The target is a bacterial Dabb family protein.

Target sequence: MIRHIVMWKLKDFPKAEIKALNADRLKVELYALKKEIVQIKALNVGFNINTENEYDVMLEVIFDNFDDLMIYQKHPAHLRVVEFLKTIRDLKAAIDFEI

Starting nanobody, numbered sequentially along the chain: EVQLLESGGGLVQAGDSLRLSCAASGRTISSNAMGWFRQAPGKEREFVAAISASGRTTYYADSVKGRFTISRDNAKNTVYLQMNSLKPEDTAIYYCAAEGYDPKEGTSLEEVMEYWGQGTQVTVSS

The two are predicted to dock like this:
């Protein structure tokens, strides 16, 4: 099985509520992917609680194999979330590994 | 497109309660932040309350904190504003608003709202 982990630092706005609304919408849209993409075996989203850490949001997704990860990455539903992310994020980091 | 229709406004006495509803049609609003705004005669429209897409996070103008409660039911595609302990100063047209589906930058909660209802009148007599 493959574990896919992504972290994002979200943009800050003069009105801090906007960043919080963006984080909440991202979580909603990420969880909706589980219903749209059959290759997803598990999906979890976490928000950073330690103010010393730079990253704001973490996504964990589990796939049966690397081919299913590739199908996920090209899936139209995932690509729509990626377009949203490009407008609200400053940084992205990712790691994929076998479990 | 999203169409928003407010209901539940009316004439009430100071101290009364009202519940406003905002029904969305055309598209689901389950991924959209939602808000209530109001405009009194001769004044600029002002922020009242906002709720996140999940419903877990809410924001209020200082003038309504502790009296008003925003909520949502995503299964019904509807947003609510419970208004308690109404005052004559709450007299206004109340507008429901929805965040856009396409991301845009904004500096205020009003600026991120793309879709607006036609409003419902709330009149509070002393």
């Amino acid at each position: 099985m493959i574990r896919h982990i992504v972290m994002w630092k979200l943009k800050d706005f003069p009105k801090a509520e906007i960043k919080a609304l963006n984080a909440d919408r991202l979580k909603v849209e990420l969880y909706a992917l589980k219903k749209e993409i059959v290759q997803i075996k598990a999906l979890n989203v976490g928000f950073n609680i330690n103010t010393e850490n730079e990253y704001d949001v973490m996504l964990e997704v589990i796939f049966d194999n690397f081919d299913d990860l590739m199908i996920y990455q090209k899936h139209p539903a995932h690509l729509r979330v990626v377009e949203f992310l490009k407008t609200i994020r400053d940084l992205k980091a990712a790691i994929d590994f076998e479990i | 497109e999203v169409q928003l229709l407010e209901s539940g406004g009316g004439l009430v006495q100071a101290g009364d309660s009202l519940r406003l509803s905002c029904a969305a049609s055309g598209r689901t609003i389950s991924s959209n932040a939602m808000g209530w705004f109001r405009q009194a005669p001769g004044k600029e429209r002002e922020f009242v309350a906002a709720i996140s897409a999940s419903g877990r996070t809410t924001y209020y103008a200082d003038s309504v904190k502790g009296r008003f409660t925003i909520s949502r039911d995503n299964a019904k595609n509807t947003v609510y504003l419970q208004m308690n302990s109404l005052k004559p100063e709450d007299t206004a047209i109340y507008y429901c608003a929805a965040e856009g589906y396409d991301p845009k930058e904004g500096t205020s909660l009003e600026e991120v709202m793309e879709y607006w209802g036609q409003g419902t009148q709330v009149t509070v007599s002393s």

All structures and binding outcomes here come from computational prediction, and none has been measured in an experiment.

The first step, E99Q in the nanobody's CDR3, is predicted to boost binding. Glu99 only grazes the target's Asn22 and Arg25, whereas Gln99 hydrogen-bonds to Asn22, and the binder's Ala53 also gains packing against target Val28. Glutamine keeps the reach of glutamate but drops the charge and can donate as well as accept a hydrogen bond, which probably suits the asparagine opposite. This design becomes the running best.

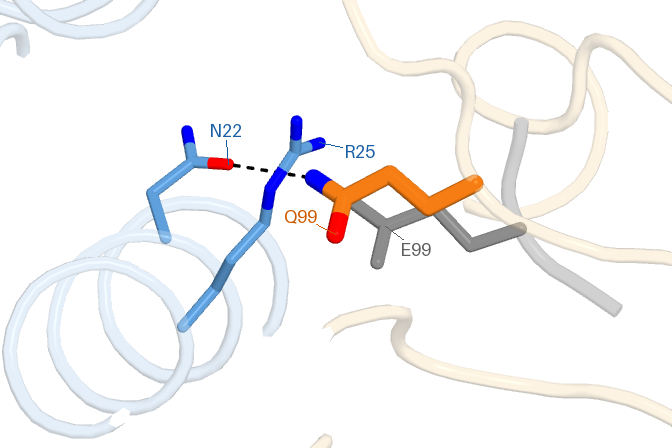
E99Q near target Asn22 and Arg25, with the old side chain in gray, the new one in orange and the target's residues in blue. Only one of the repeated predictions is pictured each time, with dashes for its possible hydrogen bonds; a bond that most other predictions lack is treated as absent in the text.

S52N, in CDR2, ranks lower than the running best. Ser52 both packs against and hydrogen-bonds to Asp24 on a target helix, while Asn52 keeps only the packing. The short hydroxyl seems well placed for that carboxylate, and the longer amide apparently cannot match its geometry. Serine stays.

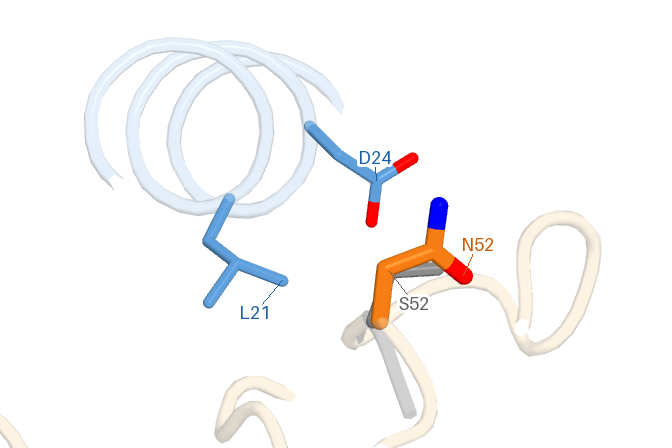
S52N with target Leu21 and Asp24.

G100M, in CDR3, is predicted to be very harmful and is dropped. Gly100 hydrogen-bonds through its backbone to the target's Arg25, and Met100 does the same, so the contacts do not explain the loss. The loop may need glycine's backbone freedom here, or may have no room for a long side chain.

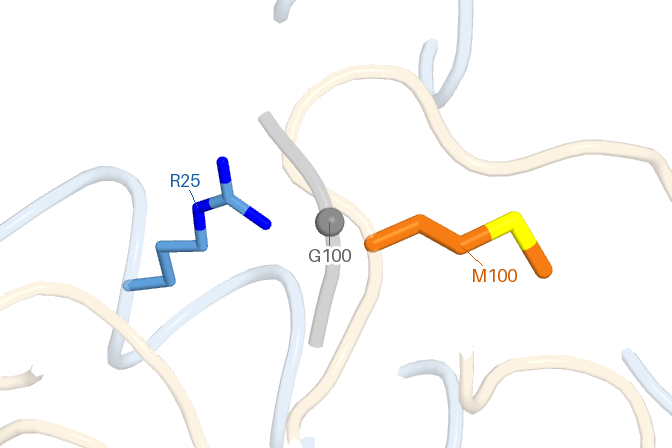
G100M with target Arg25.

Back in CDR2, Y59M ranks far lower. Tyr59 lies against the target's Glu17 and Leu21, which are about a helical turn apart, and with methionine the prediction no longer settles on a reliable complex. There are thus no new contacts to interpret, but a flat, rigid ring plausibly covers this patch in a way that a flexible chain cannot. Tyrosine is retained.

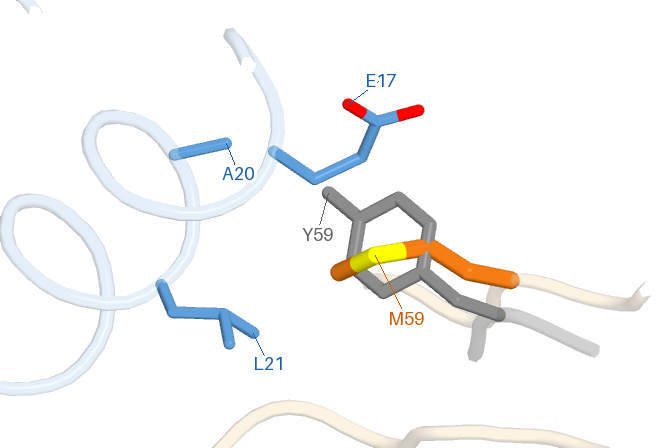
Y59M with target Glu17, Ala20 and Leu21.

I51F, also in CDR2, is predicted to diminish binding sharply. Ile51 makes only glancing contact with target Leu21, yet the Phe51 design cannot be placed on the target with any confidence. This position usually faces into the body of a nanobody, so a bulky ring may disturb the support beneath CDR2. The change is discarded.

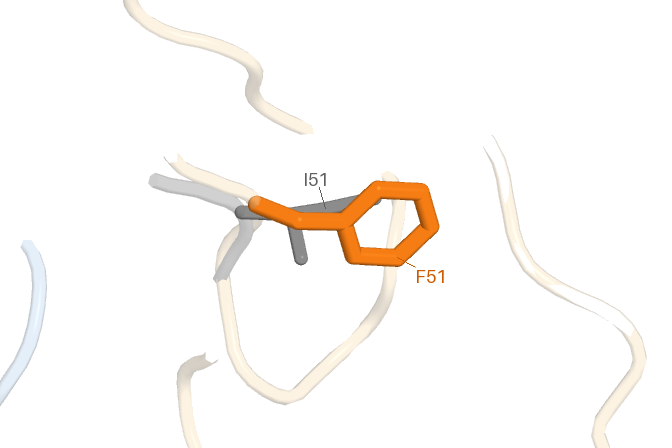
I51F, with no target residue close enough to be drawn.

With T107P, in CDR3, the design ranks lower. Threonine and proline both pack against Pro14 in a target loop, so the contacts give no reason for the drop. Proline removes a hydroxyl and a backbone NH and restricts the chain, and any of these could matter here. Thr107 remains.

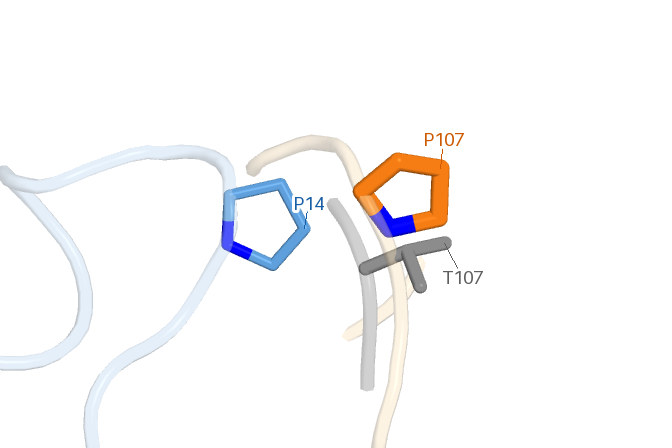
T107P with target Pro14.

One residue earlier, G106P is predicted to be helpful. Gly106 just brushes the target's Phe13 and Ile18, while the proline ring packs against both. Elsewhere in CDR3, Gln99 now hydrogen-bonds to and packs against target Arg25, and Tyr101 gains a hydrogen bond to target Glu29. The benefit could come from the local nonpolar contact or from a wider adjustment of the loop. Pro106 joins Gln99 in the running best.

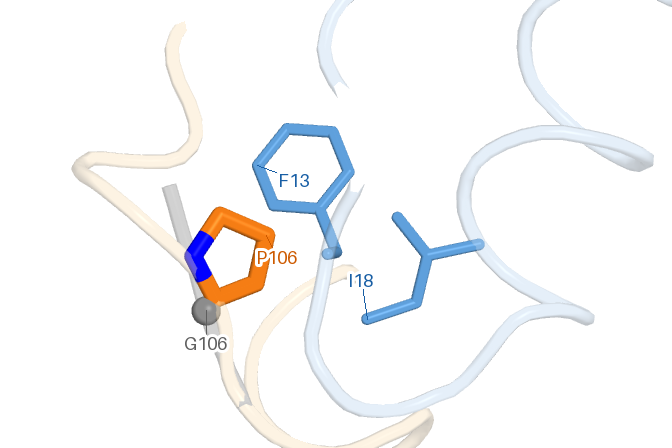
G106P with target Phe13 and Ile18.

S31T, in CDR1, is predicted to be harmless but brings no advantage. Both residues make a backbone hydrogen bond to the target's Arg25 and pack against its Glu29. Threonine, with its extra methyl group, also reaches target Val28, but the binder's Tyr101 loses its hydrogen bond to Glu29. The gain and loss may offset each other, and Ser31 is kept.

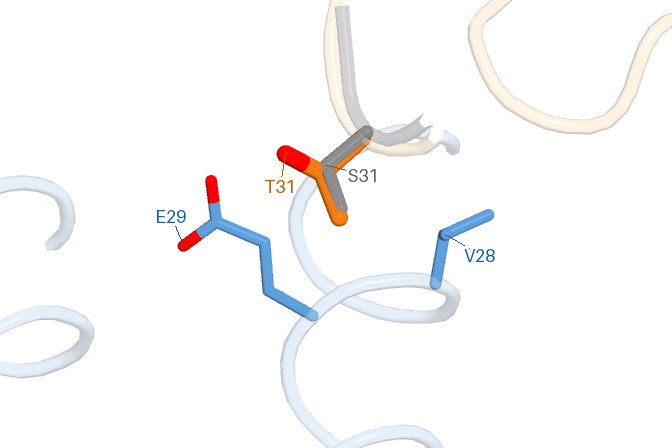
S31T with target Val28 and Glu29.

The next step, P106S, ranks higher than the running best. Serine gives up proline's packing and only skims the target's Phe13, Pro14 and Ile18. The gains appear nearby in CDR3, where Asp102 now packs against target Thr87 and Pro103 against target Phe13 and Ile88. Gln99 stops packing on Arg25, and the binder's Arg56 no longer sits close to the like charge of target Lys27.

Since serine outranks proline, which outranks glycine, direct packing cannot be all that matters at position 106. My reading is that a small side chain steadies the loop, and that serine does so while leaving its neighbors freer to settle onto the target. Ser106 is carried forward.

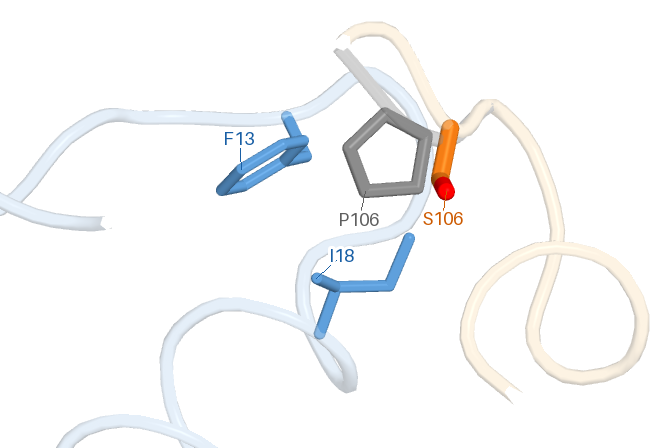
P106S with target Phe13 and Ile18.

P103L, in the same loop, is predicted to diminish binding. Pro103 packs against the target's Phe13, Thr87 and Ile88, but Leu103 keeps only Ile88. The neighboring Asp102 also loses its contact with Thr87, although Gln99 regains packing on Arg25. Leucine is larger and more hydrophobic, so the result suggests that this site values proline's compact shape and fixed backbone. Proline stays.

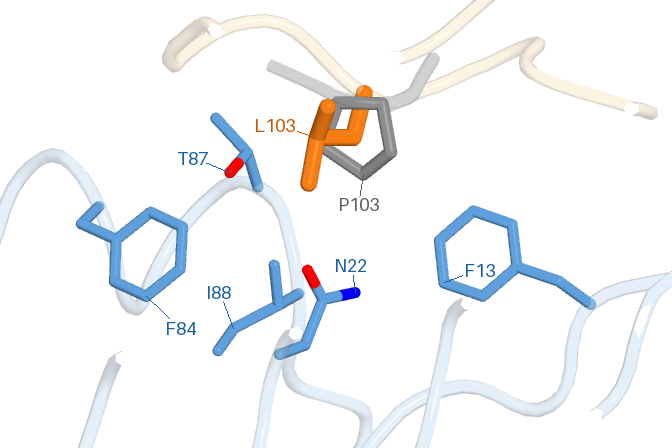
P103L with target Phe13, Asn22, Phe84, Thr87 and Ile88.

T57S, in CDR2, leaves the ranking essentially unchanged. Neither threonine nor serine makes a lasting contact with the target, so removing the methyl group probably has little to act on. The running best keeps Thr57.

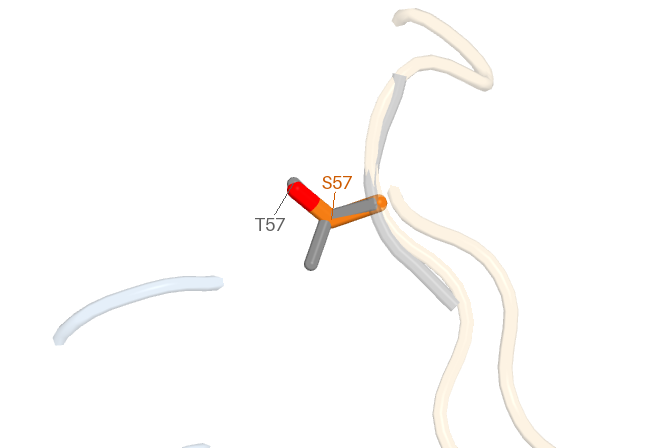
T57S, with no target residue near enough to be shown.

Y101F, in CDR3, is predicted to boost binding. In the running best, Tyr101 packs against the target's Phe84 and makes a backbone hydrogen bond to its Thr87. Phe101 preserves both and adds packing against Glu83 and Thr87 along the same helix. A hydroxyl is costly to bury unless it has a good partner, and removing it may let the ring lie more closely on this surface. Phe101 enters the running best.

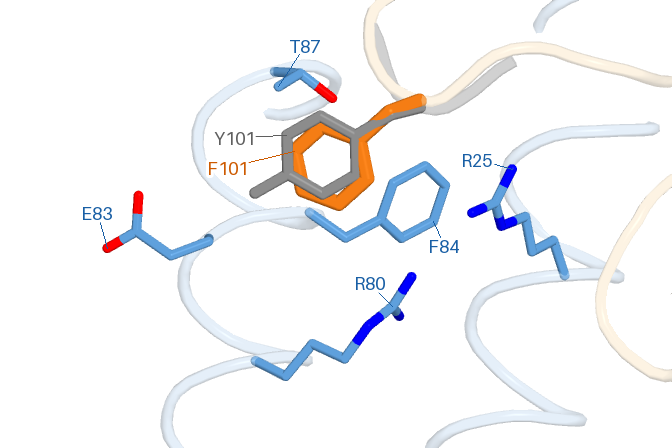
Y101F with target Arg25, Arg80, Glu83, Phe84 and Thr87.

T107S is predicted to be neutral. Serine packs against target Pro14 just as threonine does, so the methyl group looks dispensable. Set beside the lower rank of proline at this CDR3 position, that points to the hydroxyl or an ordinary backbone as the useful feature, without distinguishing between them. Threonine is left in place.

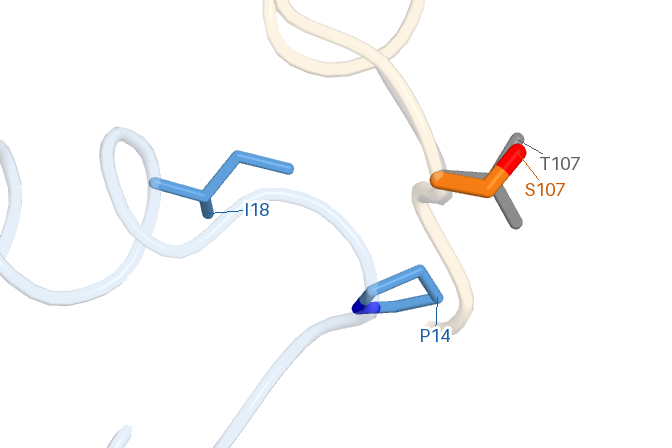
T107S with target Pro14 and Ile18.

Y59F ranks about level with the running best. The CDR2 ring still covers the target's Glu17 and Leu21 and now touches Ala20 too, with no predicted benefit. Because phenylalanine is tolerated where methionine is not, the aromatic ring seems to be what counts, with the hydroxyl optional. The design continues with Tyr59.

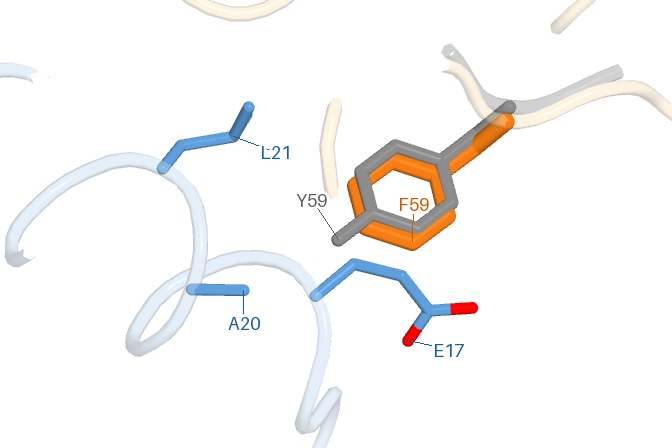
Y59F with target Glu17, Ala20 and Leu21.

For Q99P, the prediction is a steep loss of binding. The hydrogen bond from Gln99 to target Asn22 disappears, and proline makes only marginal contact with Arg25. Asn32 in the binder's CDR1 picks up a hydrogen bond and packing with Arg25, but this does not compensate. Proline lacks the amide that seems to favor glutamine over glutamate, and it may also distort the base of CDR3. Gln99 stays.

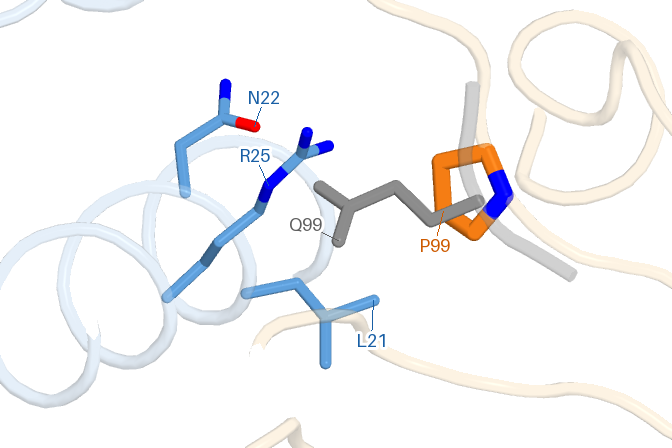
Q99P with target Leu21, Asn22 and Arg25.

S106D is predicted to be strongly harmful. Like serine, aspartate only grazes the target's Phe13 and Ile18, and it loses the faint contact with Pro14. The larger difference is at the binder's Phe101, which loses its packing on target Glu83 and Thr87 and its backbone hydrogen bond to Thr87. A negative charge beside nonpolar target residues, in an already acidic CDR3, may push the loop out of position. This again suggests that residue 106 acts through its neighbors, and serine is retained.

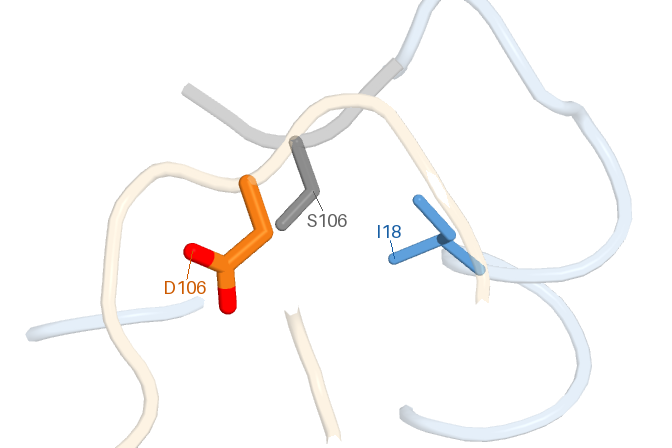
S106D with target Ile18.

R56W, in CDR2, makes no appreciable difference to the ranking. Neither arginine nor tryptophan holds a steady contact with the target. Trading a positive charge for a large aromatic surface probably achieves little when the side chain has no partner, and Arg56 is kept.

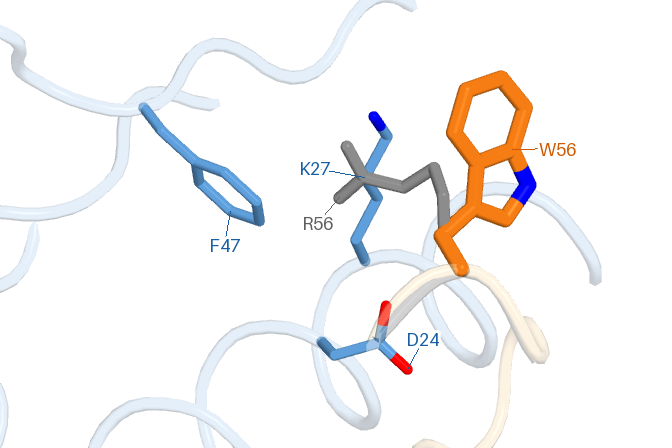
R56W with target Asp24, Lys27 and Phe47.

The best design overall carries E99Q, Y101F and G106S, the last reached by way of proline. It ranks far higher than the starting nanobody, and its interface is predicted with confidence.

Final sequence: EVQLLESGGGLVQAGDSLRLSCAASGRTISSNAMGWFRQAPGKEREFVAAISASGRTTYYADSVKGRFTISRDNAKNTVYLQMNSLKPEDTAIYYCAAQGFDPKESTSLEEVMEYWGQGTQVTVSS

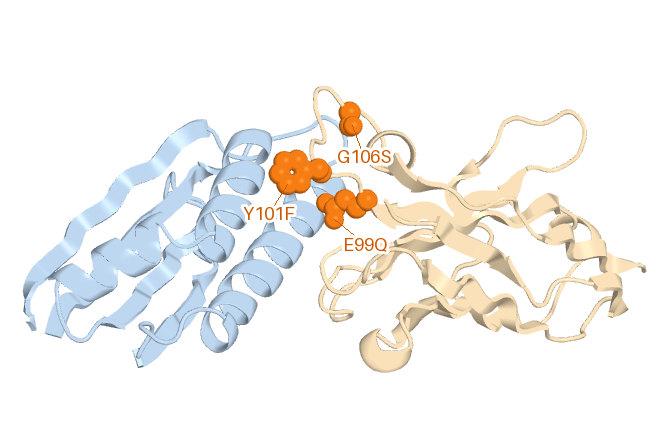
The whole final complex, with the target in pale blue, the binder in pale orange and the side chains that differ from the start as orange spheres.

The predictions favor a binder that lies along the target helix running from Glu17 to Glu29, while CDR3 also reaches the Phe13–Pro14 loop and the helical stretch from Glu83 to Ile88. On the first helix, they favor an aromatic ring at binder position 59, either tyrosine or phenylalanine, over target Glu17 and Leu21. The binder's Ala33, Leu109 and Val112 add packing on Leu21, Glu17 and Ile18 respectively, though these positions were not varied.

The polar residues of that helix are best met by small or neutral partners. Target Asp24 is held by the binder's Ser52, Ala53 and Ser54, with serine preferred to asparagine at 52. Target Asn22 pairs with the amide of Gln99, and target Arg25 bonds to the backbones of Ser31 and Gly100.

Further along CDR3, the predictions favor phenylalanine at 101 against target Glu83, Phe84 and Thr87, and proline at 103 against target Phe13, Thr87 and Ile88. Position 106 does best with a small, uncharged serine, and 107 accepts threonine or serine against target Pro14.

The changes predicted to cost most are added bulk at binder positions 51 and 100, loss of the ring at 59, proline at 99 and aspartate at 106. Proline at 107 and leucine at 103 are also disfavored, while the changes tried at 31, 56 and 57 offer nothing. An extra contact does not by itself raise a design's rank, so a change is best judged by how the whole loop sits on the target afterward.